# Side-chain edits at the interface of a LutR minibinder

The site studied here on LutR, a bacterial HTH-type transcriptional regulator, poses a problem of mixed chemistry. Its helices present leucines among histidines, acids and bases, so a binder must cover nonpolar surface while accommodating polar groups close by.

Target sequence: MSSEKPATAGKPSPELAVLGHLRGQIMSGVLKAGTKLPSERELGAALGVSRGYVRKALAKLEHYGLIRTLPQRGTIVAELGSKAISGLMASIGSLDESFDPASLFEMRALLEGFAARLAAERAGHDELTEILRWHSEFRAKASEGRRGLEEDHLFHLAIAKAGGNPVCLSLVSYITPQIIALNADFPESDPDRFERTFAEHDRIVKAILEGNAAEAETAMKYHMEEAWKRRLPGFPPGVARRPPVDA

Starting minibinder, 91 residues: MTEYARRIVEMLRRMSIEEVRRLLESIVDPGDVRRLFAYSYALVFDAYAEDPEGLRAAIDMFGELAEEYPDYREYFEFFRGEAAKALRRLQ

Computed backbone of the complex, before any changes:
């Protein structure tokens, strides 16, 4: 028998109420990663709902990777930055016939453009230092005609981190390695490619240092479009579904 | 490059290194981190990027500033290092 009589008008079901409450506490940091949750009984008592609804809500949180149930140790809050987002991205990646590399680059441009805008608005001392560190390290590799793949990745991550939106950072953190894996054999002998990439990064950095959010976003989107164009020869024929962007 | 960035670079190119030093010091006192980075960056990566004499002067200036402003030592040593890298690339 279902015990799910509709809640009073405007109230969520008991299961959704538990889910929303716990998710809110996890996302706000009230419940920190590694923290043991109260028992199902304690949660039911605290929230005024039956243990059945609590159990269902906990099962959903575990499916999403927000909590983990460990034998004899109970249920703990999961480390959100890596496993939760990895689970999400793995689910998206399982739709590989529905996604192509061009679509991934388009989403990257959107997210990283937004991150650059936020960085121009929000970056402080520590964030600016990290952005400049990886910008300089990429420059060093580029001037030697060498692939700066790790430095490029860390540069983009530093900008996403400086944006101060942890969801955006998490998404950028997982999308970028997928793109790198698709293009692992970049030639190290093409120094002009790396010099062009450095100039694109430099435009982004200057906009961030100015606090010019609109230009930071535009510069990052341009860089993503140019990066995509440079990668097209490495993909199988017919992969380029998105038309080139006028720049 | 933005108009703002171009104006900074043009201004720095017209200044002696002593004037640049005084400009940076006027930013250090109020603790305007973003402007400090913007001007130091424009100096090393643009204004002096192709100027070995300017880069040598900047290396000395950043070294002296790092000693005079211990709270900003890491800032000035970072840009000293960047100026040195830029000089090596020209030679």
């Amino acid at each position: 028998m279902s015990s799910e009589k509709p809640a009073t008008a405007g109230k969520p079901s008991p299961e959704l109420a538990v889910l929303g409450h716990l998710r809110g506490q996890i996302m706000s940091g009230v419940l920190k990663a590694g923290t043991k949750l109260p028992s199902e009984r304690e949660l039911g008592a605290a929230l005024g709902v039956s243990r059945g609804y609590v159990r269902k809500a906990l099962a959903k949180l575990e499916h999403y990777g927000l909590i983990r149930t460990l034998p004899q140790r109970g249920t703990i809050v999961a480390e959100l930055g890596s496993k939760a987002i990895s689970g999400l991205m793995a689910s998206i990646g399982s739709l590989d016939e529905s996604f192509d590399p061009a679509s991934l680059f388009e989403m990257r441009a959107l997210l990283e453009g937004f991150a650059a805008r936020l960085a121009a608005e929000r970056a402080g001392h520590d964030e600016l230092t990290e952005i400049l560190r990886w910008h300089s390290e990429f420059r060093a590799k580029a001037s030697e005609g060498r692939r700066g793949l790790e430095e490029d990745h860390l540069f983009h991550l530093a900008i996403a981190k400086a944006g101060g939106n942890p969801v955006c950072l998490s998404l950028v953190s997982y999308i970028t390695p997928q793109i790198i894996a698709l293009n692992a054999d970049f030639p190290e002998s093409d120094p002009d490619r790396f010099e062009r990439t450095f100039a694109e990064h430099d435009r982004i950095v200057k906009a961030i240092l100015e606090g010019n959010a609109a230009e930071a976003e535009t510069a990052m989107k341009y860089h993503m479009e140019e990066a995509w164009k440079r990668r097209l020869p490495g993909f199988p024929p017919g992969v380029a579904r998105r038309p080139p962007v006028d720049a | 490059m933005t108009e703002y960035a171009r104006r900074i670079v043009e201004m720095l190119r017209r200044m002696s290194i002593e004037e640049v030093r005084r400009l940076l010091e006027s930013i250090v006192d109020p603790g305007d981190v973003r402007r400090l980075f913007a001007y130091s960056y424009a100096l090393v990566f643009d204004a002096y990027a192709e100027d070995p004499e300017g880069l040598r002067a900047a290396i000395d200036m950043f070294g002296e500033l790092a000693e005079e402003y211990p709270d900003y030592r890491e800032y000035f040593e970072f840009f000293r290092g960047e100026a040195a890298k830029a000089l090596r690339r020209l030679q």

All structures and changes in binding described here are predicted, not measured. Each step edits the parent sequence, meaning the best binder up to that point.

## 1. p.Arg34Ile

Arg34, in binder helix 3, hydrogen-bonds to the target backbone at Ala123 and Ile208 and rests against Leu209. The isoleucine variant underperforms badly in silico and is dropped. It cannot be placed reliably on the target, plausibly because isoleucine has no side-chain donor for those bonds.

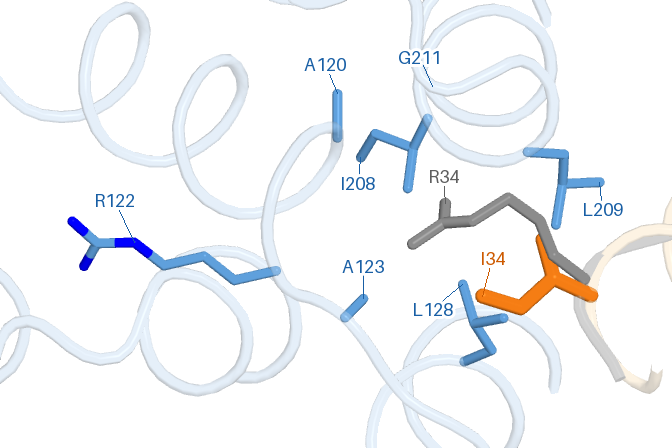
The p.Arg34Ile variant is overlaid on the parent pose, with the old side chain gray, the new one orange and target residues, including Ala123, Ile208 and Leu209, blue. These views use one predicted model apiece and draw its polar contacts as dashes; a bond that most other predictions lack is treated as absent in the text.

## 2. p.Tyr41Ile

Also in helix 3, Tyr41 lies among target Leu132, Val205, Lys206 and Leu209 and hydrogen-bonds to His135 and Asp202. Isoleucine is computed to be strongly unfavorable and is not kept. No dependable pose emerges, which suggests a need for the ring, its polar group or both.

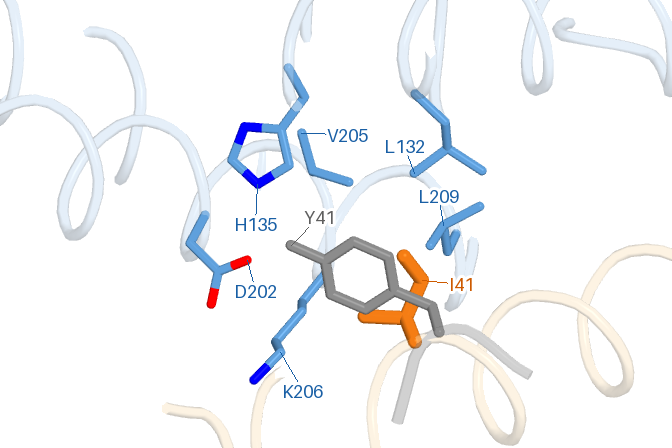
The p.Tyr41Ile edit is shown with target Leu132, His135, Asp202 and Leu209.

## 3. p.Phe37Leu

Phe37 extends from helix 3 across target His125, Leu128, Thr129, Leu132 and Leu209. With leucine, the design outperforms the parent sequence by a wide margin in silico and replaces it. Leu37 touches only Leu128, which binder Arg34 now reaches too, while binder Glu74 approaches the like-charged target Asp126. The smaller side chain may let the helix seat better, although the contacts alone do not explain the gain.

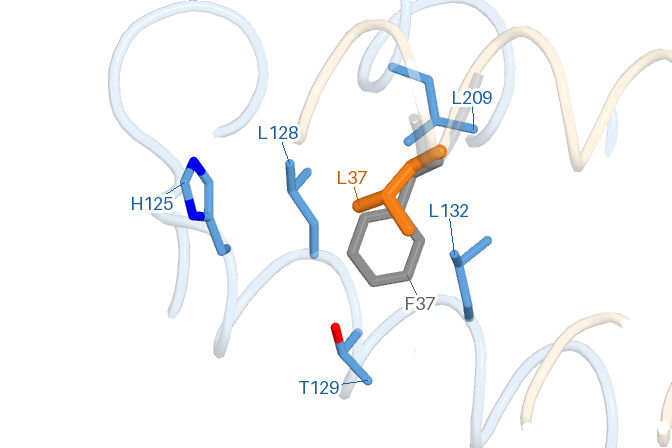
Target His125, Leu128, Thr129, Leu132 and Leu209 surround p.Phe37Leu.

## 4. p.Arg34Trp

Tryptophan replaces binder Arg34, which bonds to the target backbone and now contacts Leu128 and Leu209. The computed effect is highly unfavorable, so arginine stays. As with isoleucine, the pose is uncertain, suggesting that bulk cannot replace arginine's flexible reach and hydrogen bonding.

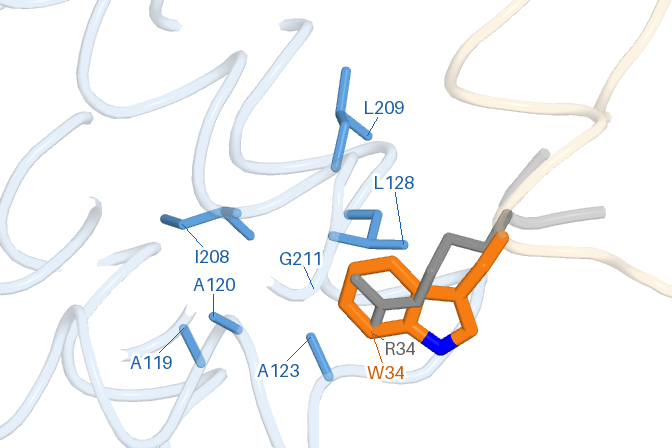
The p.Arg34Trp edit appears beside target Ala123, Leu128, Ile208 and Leu209.

## 5. p.Tyr41Val

This edit removes the binder ring that bonds to target His135 and Asp202. Valine underperforms severely in silico and is discarded. The complex is again poorly defined, and a short, branched hydrocarbon probably neither fills the space nor satisfies its polar groups.

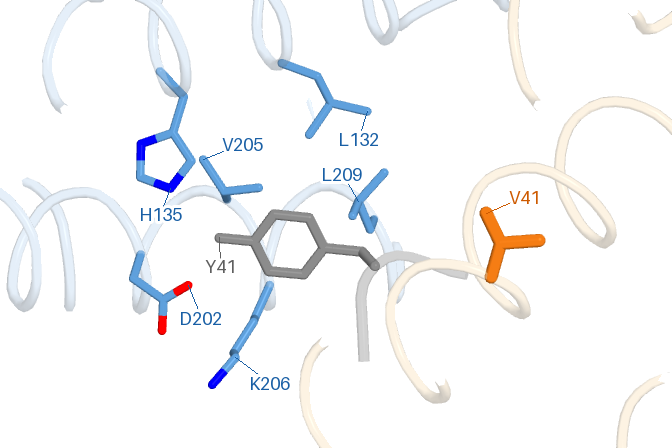
The p.Tyr41Val variant is overlaid on the parent pose near target Leu132, His135 and Asp202.

## 6. p.Ala38Leu and p.Phe45Asn

In helix 3, Ala38 only grazes target Leu209, and Phe45 leans on target Phe198. Together the edits are computed to be favorable, and both are carried forward. Leu38 covers target Leu209 and Glu210, Asn45 hydrogen-bonds to target Arg139, and binder Leu37 gains contact with Leu132. Fuller packing, the new bond or both could be responsible, since neither edit is tested alone.

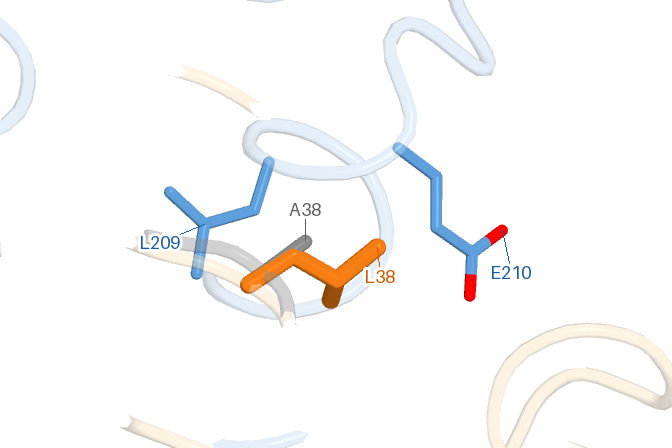
The p.Ala38Leu edit is shown with target Leu209 and Glu210.

## 7. p.Asp46Thr and p.Phe79Tyr

Asp46 in helix 3 forms a salt bridge with target Lys206 near the like-charged Asp202, while Phe79 in helix 5 brushes target Leu132. The pair greatly underperforms in silico and is set aside. No reliable pose is found. Loss of the salt bridge is a possible cause, but the added hydroxyl at position 79 could also contribute.

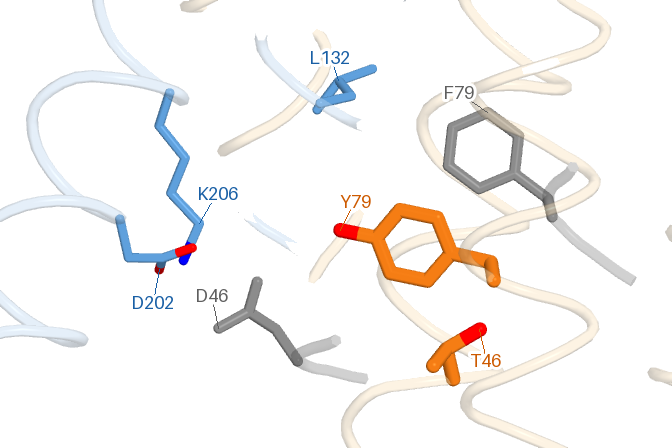
The p.Asp46Thr and p.Phe79Tyr edits are overlaid on the parent pose with target Leu132, Asp202 and Lys206.

## 8. p.Phe79Trp

Binder Phe79, in marginal contact with target Leu132, is now edited alone. Tryptophan is computed to be very unfavorable, and phenylalanine remains. Trp79 does reach Leu132, but binder Leu37 loses that contact and Glu74 leaves target Asp126. The larger ring may disturb the packing of helix 3.

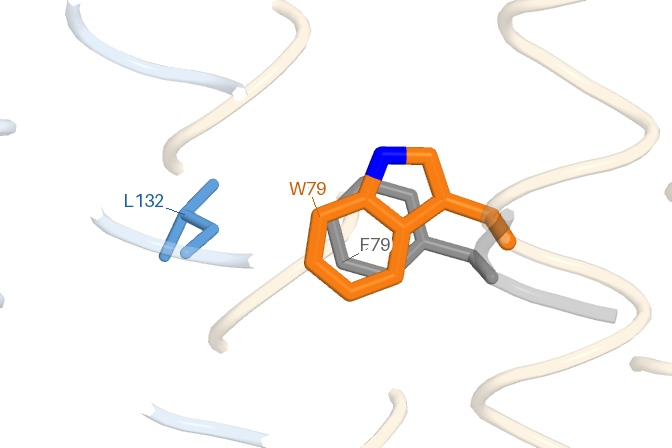
Target Leu132 is drawn next to p.Phe79Trp.

## 9. p.Ile59Met

Ile59, in binder helix 4, has no consistent contact with the target. The variant is about level in silico, and the parent sequence stands. Met59 also stays off the interface, which probably explains the tolerance. A new contact between binder Tyr75 and target His125 brings no evident benefit.

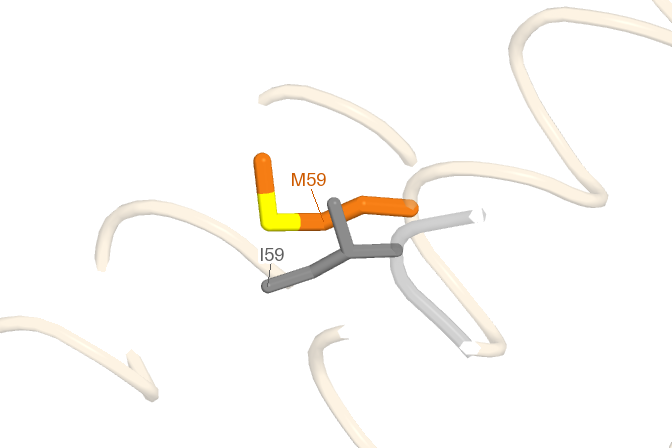
The p.Ile59Met edit is shown with no target residue near enough to draw.

## 10. p.Asp46Gln

Glutamine removes the charge with which binder Asp46 pairs with target Lys206, close to Asp202. The variant underperforms sharply in silico and is dropped. Gln46 still touches Lys206 but forms no salt bridge, suggesting that this attraction outweighs any repulsion from Asp202.

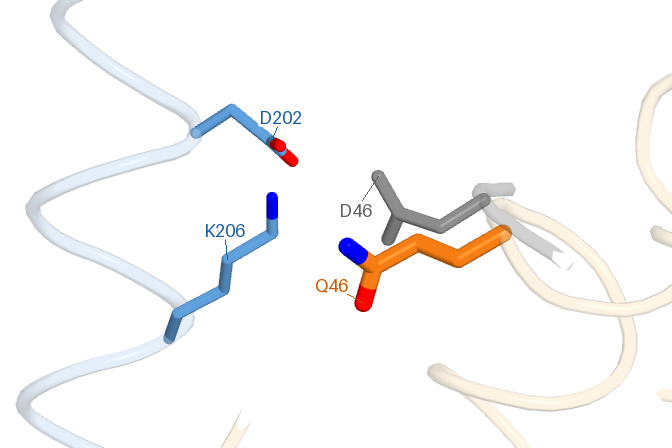
The p.Asp46Gln edit appears with target Asp202 and Lys206.

## 11. p.Ala5Met and p.Tyr41Val

Ala5 in helix 1 makes a backbone hydrogen bond to target Glu210, and Tyr41 bonds to target His135 and Asp202. Computed to be strongly unfavorable, the pair is not retained. The pose shifts, neither new residue holds a steady contact, and binder Thr2 loses target Glu210 and Glu215. Given step 5, valine could suffice to explain the loss, leaving methionine's effect unknown.

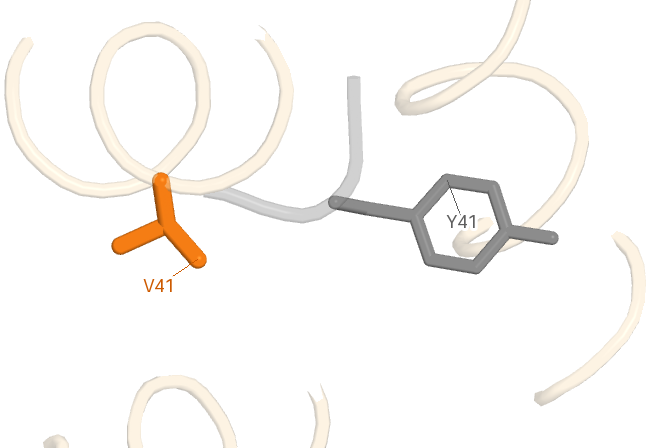
The p.Tyr41Val edit is shown with the old binder overlaid on the new pose and no target residue close enough to draw.

## 12. p.Phe78Trp

Phe78 in helix 5 lies against target Leu132 and Arg133. Tryptophan underperforms in silico and is not adopted. Trp78 keeps Leu132 but trades Arg133 for Ser136, which loses its hydrogen bond to binder Lys85. Elsewhere, binder Tyr75 meets target His125 and Glu74 leaves Asp126. The wider ring may crowd the polar contacts at Ser136.

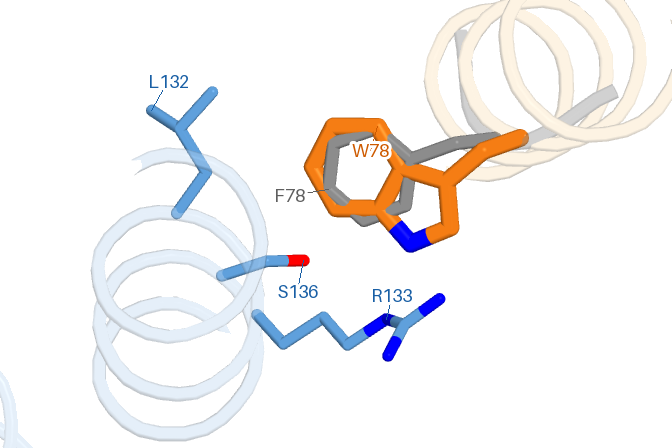
Target Leu132, Arg133 and Ser136 are drawn around p.Phe78Trp.

## 13. p.Tyr4Glu and p.Glu82Tyr

Tyr4 in helix 1 rests on target Glu210, and Glu82 in helix 5 hydrogen-bonds to target Ser136. The combination is computed to be highly unfavorable and is discarded. Glu4 puts negative charge beside Glu210, while Tyr82 touches Ser136 without bonding to it. Binder Tyr75 and Glu74 change contacts as in step 12. Either the repulsion or the lost bond could account for the result.

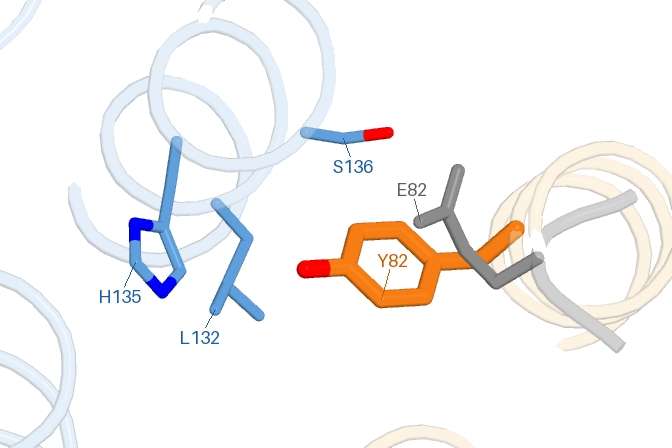
The p.Glu82Tyr edit is shown with target Leu132, His135 and Ser136.

## 14. p.Ala42Leu

Ala42 in helix 3 makes no sustained contact with the target. Leucine outperforms it in silico and enters the parent sequence. Leu42 reaches target Lys206, probably adding nonpolar contact along the hydrocarbon part of the lysine while leaving its charge available to binder Asp46.

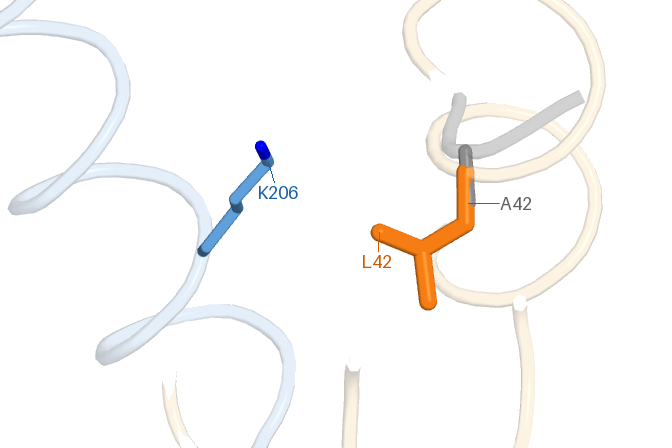
Target Lys206 is drawn beside p.Ala42Leu.

## 15. p.Leu37Asn

Binder Leu37 sits against target Leu128 and Leu132. Asparagine, similar in size but polar, is computed to be unfavorable, so leucine stays. Asn37 retains only Leu132. Binder Arg34 gains a bond to the target backbone at Ala120 and a contact with Gly211, and Tyr75 meets His125, yet these do not compensate. An amide likely suits this nonpolar patch poorly.

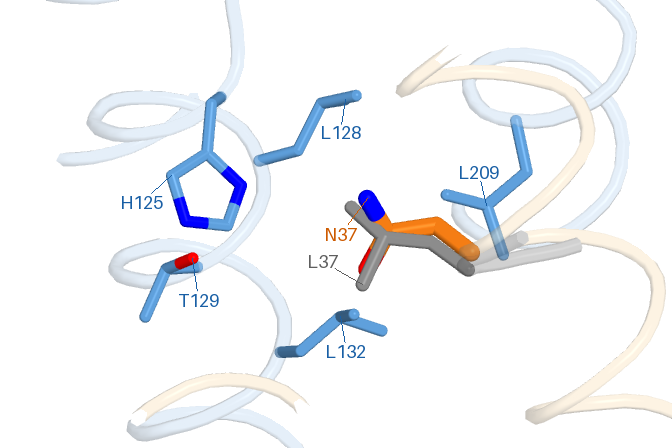
The p.Leu37Asn edit appears among target His125, Leu128, Thr129, Leu132 and Leu209.

## 16. p.Asp46Arg and p.Phe78Arg

Binder Asp46 pairs with target Lys206, and Phe78 covers target Leu132 and Arg133. With arginine at both positions, the design underperforms heavily in silico and is dropped. Its placement is uncertain. Each edit would bring positive charge toward a basic target residue, but their effects cannot be separated.

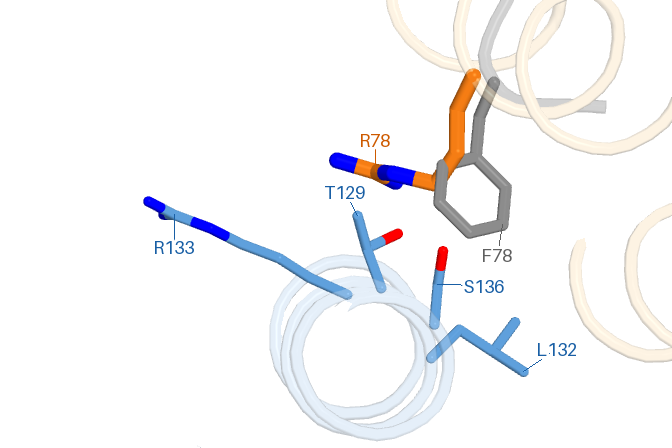
The p.Phe78Arg edit is shown with target Thr129, Leu132, Arg133 and Ser136.

## 17. p.Tyr41His

Binder Tyr41 still bonds to target His135 and Asp202 amid Leu132, Val205, Lys206 and Leu209. Histidine is computed to be roughly neutral, and the parent sequence is retained. His41 keeps the Asp202 bond and contacts Leu132, Lys206 and Leu209, while binder Leu37 gains Leu209. A ring capable of hydrogen bonding appears to supply what isoleucine and valine lack.

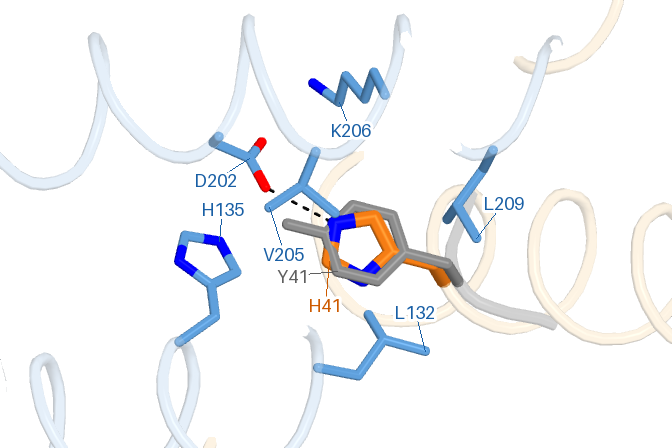
Target Leu132, His135, Asp202, Val205, Lys206 and Leu209 surround p.Tyr41His.

## The final design

The best design overall is that of step 14, carrying p.Phe37Leu, p.Ala38Leu, p.Ala42Leu and p.Phe45Asn. It far outperforms the starting design in silico, and its interface is predicted with confidence.

Final sequence: MTEYARRIVEMLRRMSIEEVRRLLESIVDPGDVRRLLLYSYLLVNDAYAEDPEGLRAAIDMFGELAEEYPDYREYFEFFRGEAAKALRRLQ

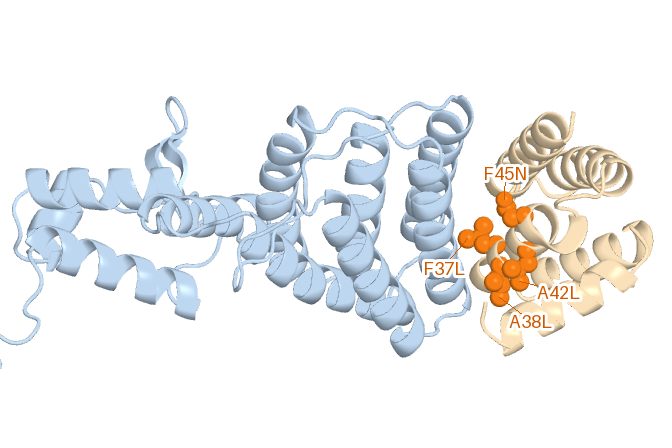
The final complex is shown with the target pale blue, the binder pale orange and side chains that differ from the start as orange spheres.

## What the predictions favor

Binder helix 3 carries the core of the modelled interface. The predictions favor arginine at position 34 to bond with the target backbone, a hydrogen-bonding ring at 41 to reach Asp202, and aspartate at 46 opposite Lys206. Leucine is preferred at 37, against target Leu128 and Leu132, and at 42, against Lys206. Binder Leu38 and Asn45 are supported only as a pair.

On the flanks, phenylalanine is favored over tryptophan at binder positions 78 and 79. Binder Thr2 and Tyr4 meet target Glu210, and Glu82 and Lys85 bond to target Ser136, although none of these is tested alone.

The predictions argue against hydrophobic replacements at 34, branched aliphatic residues at 41, loss of the negative charge at 46, and a bulky ring or an amide at 37. Matching size and polarity to each patch appears to matter more than touching more of the target.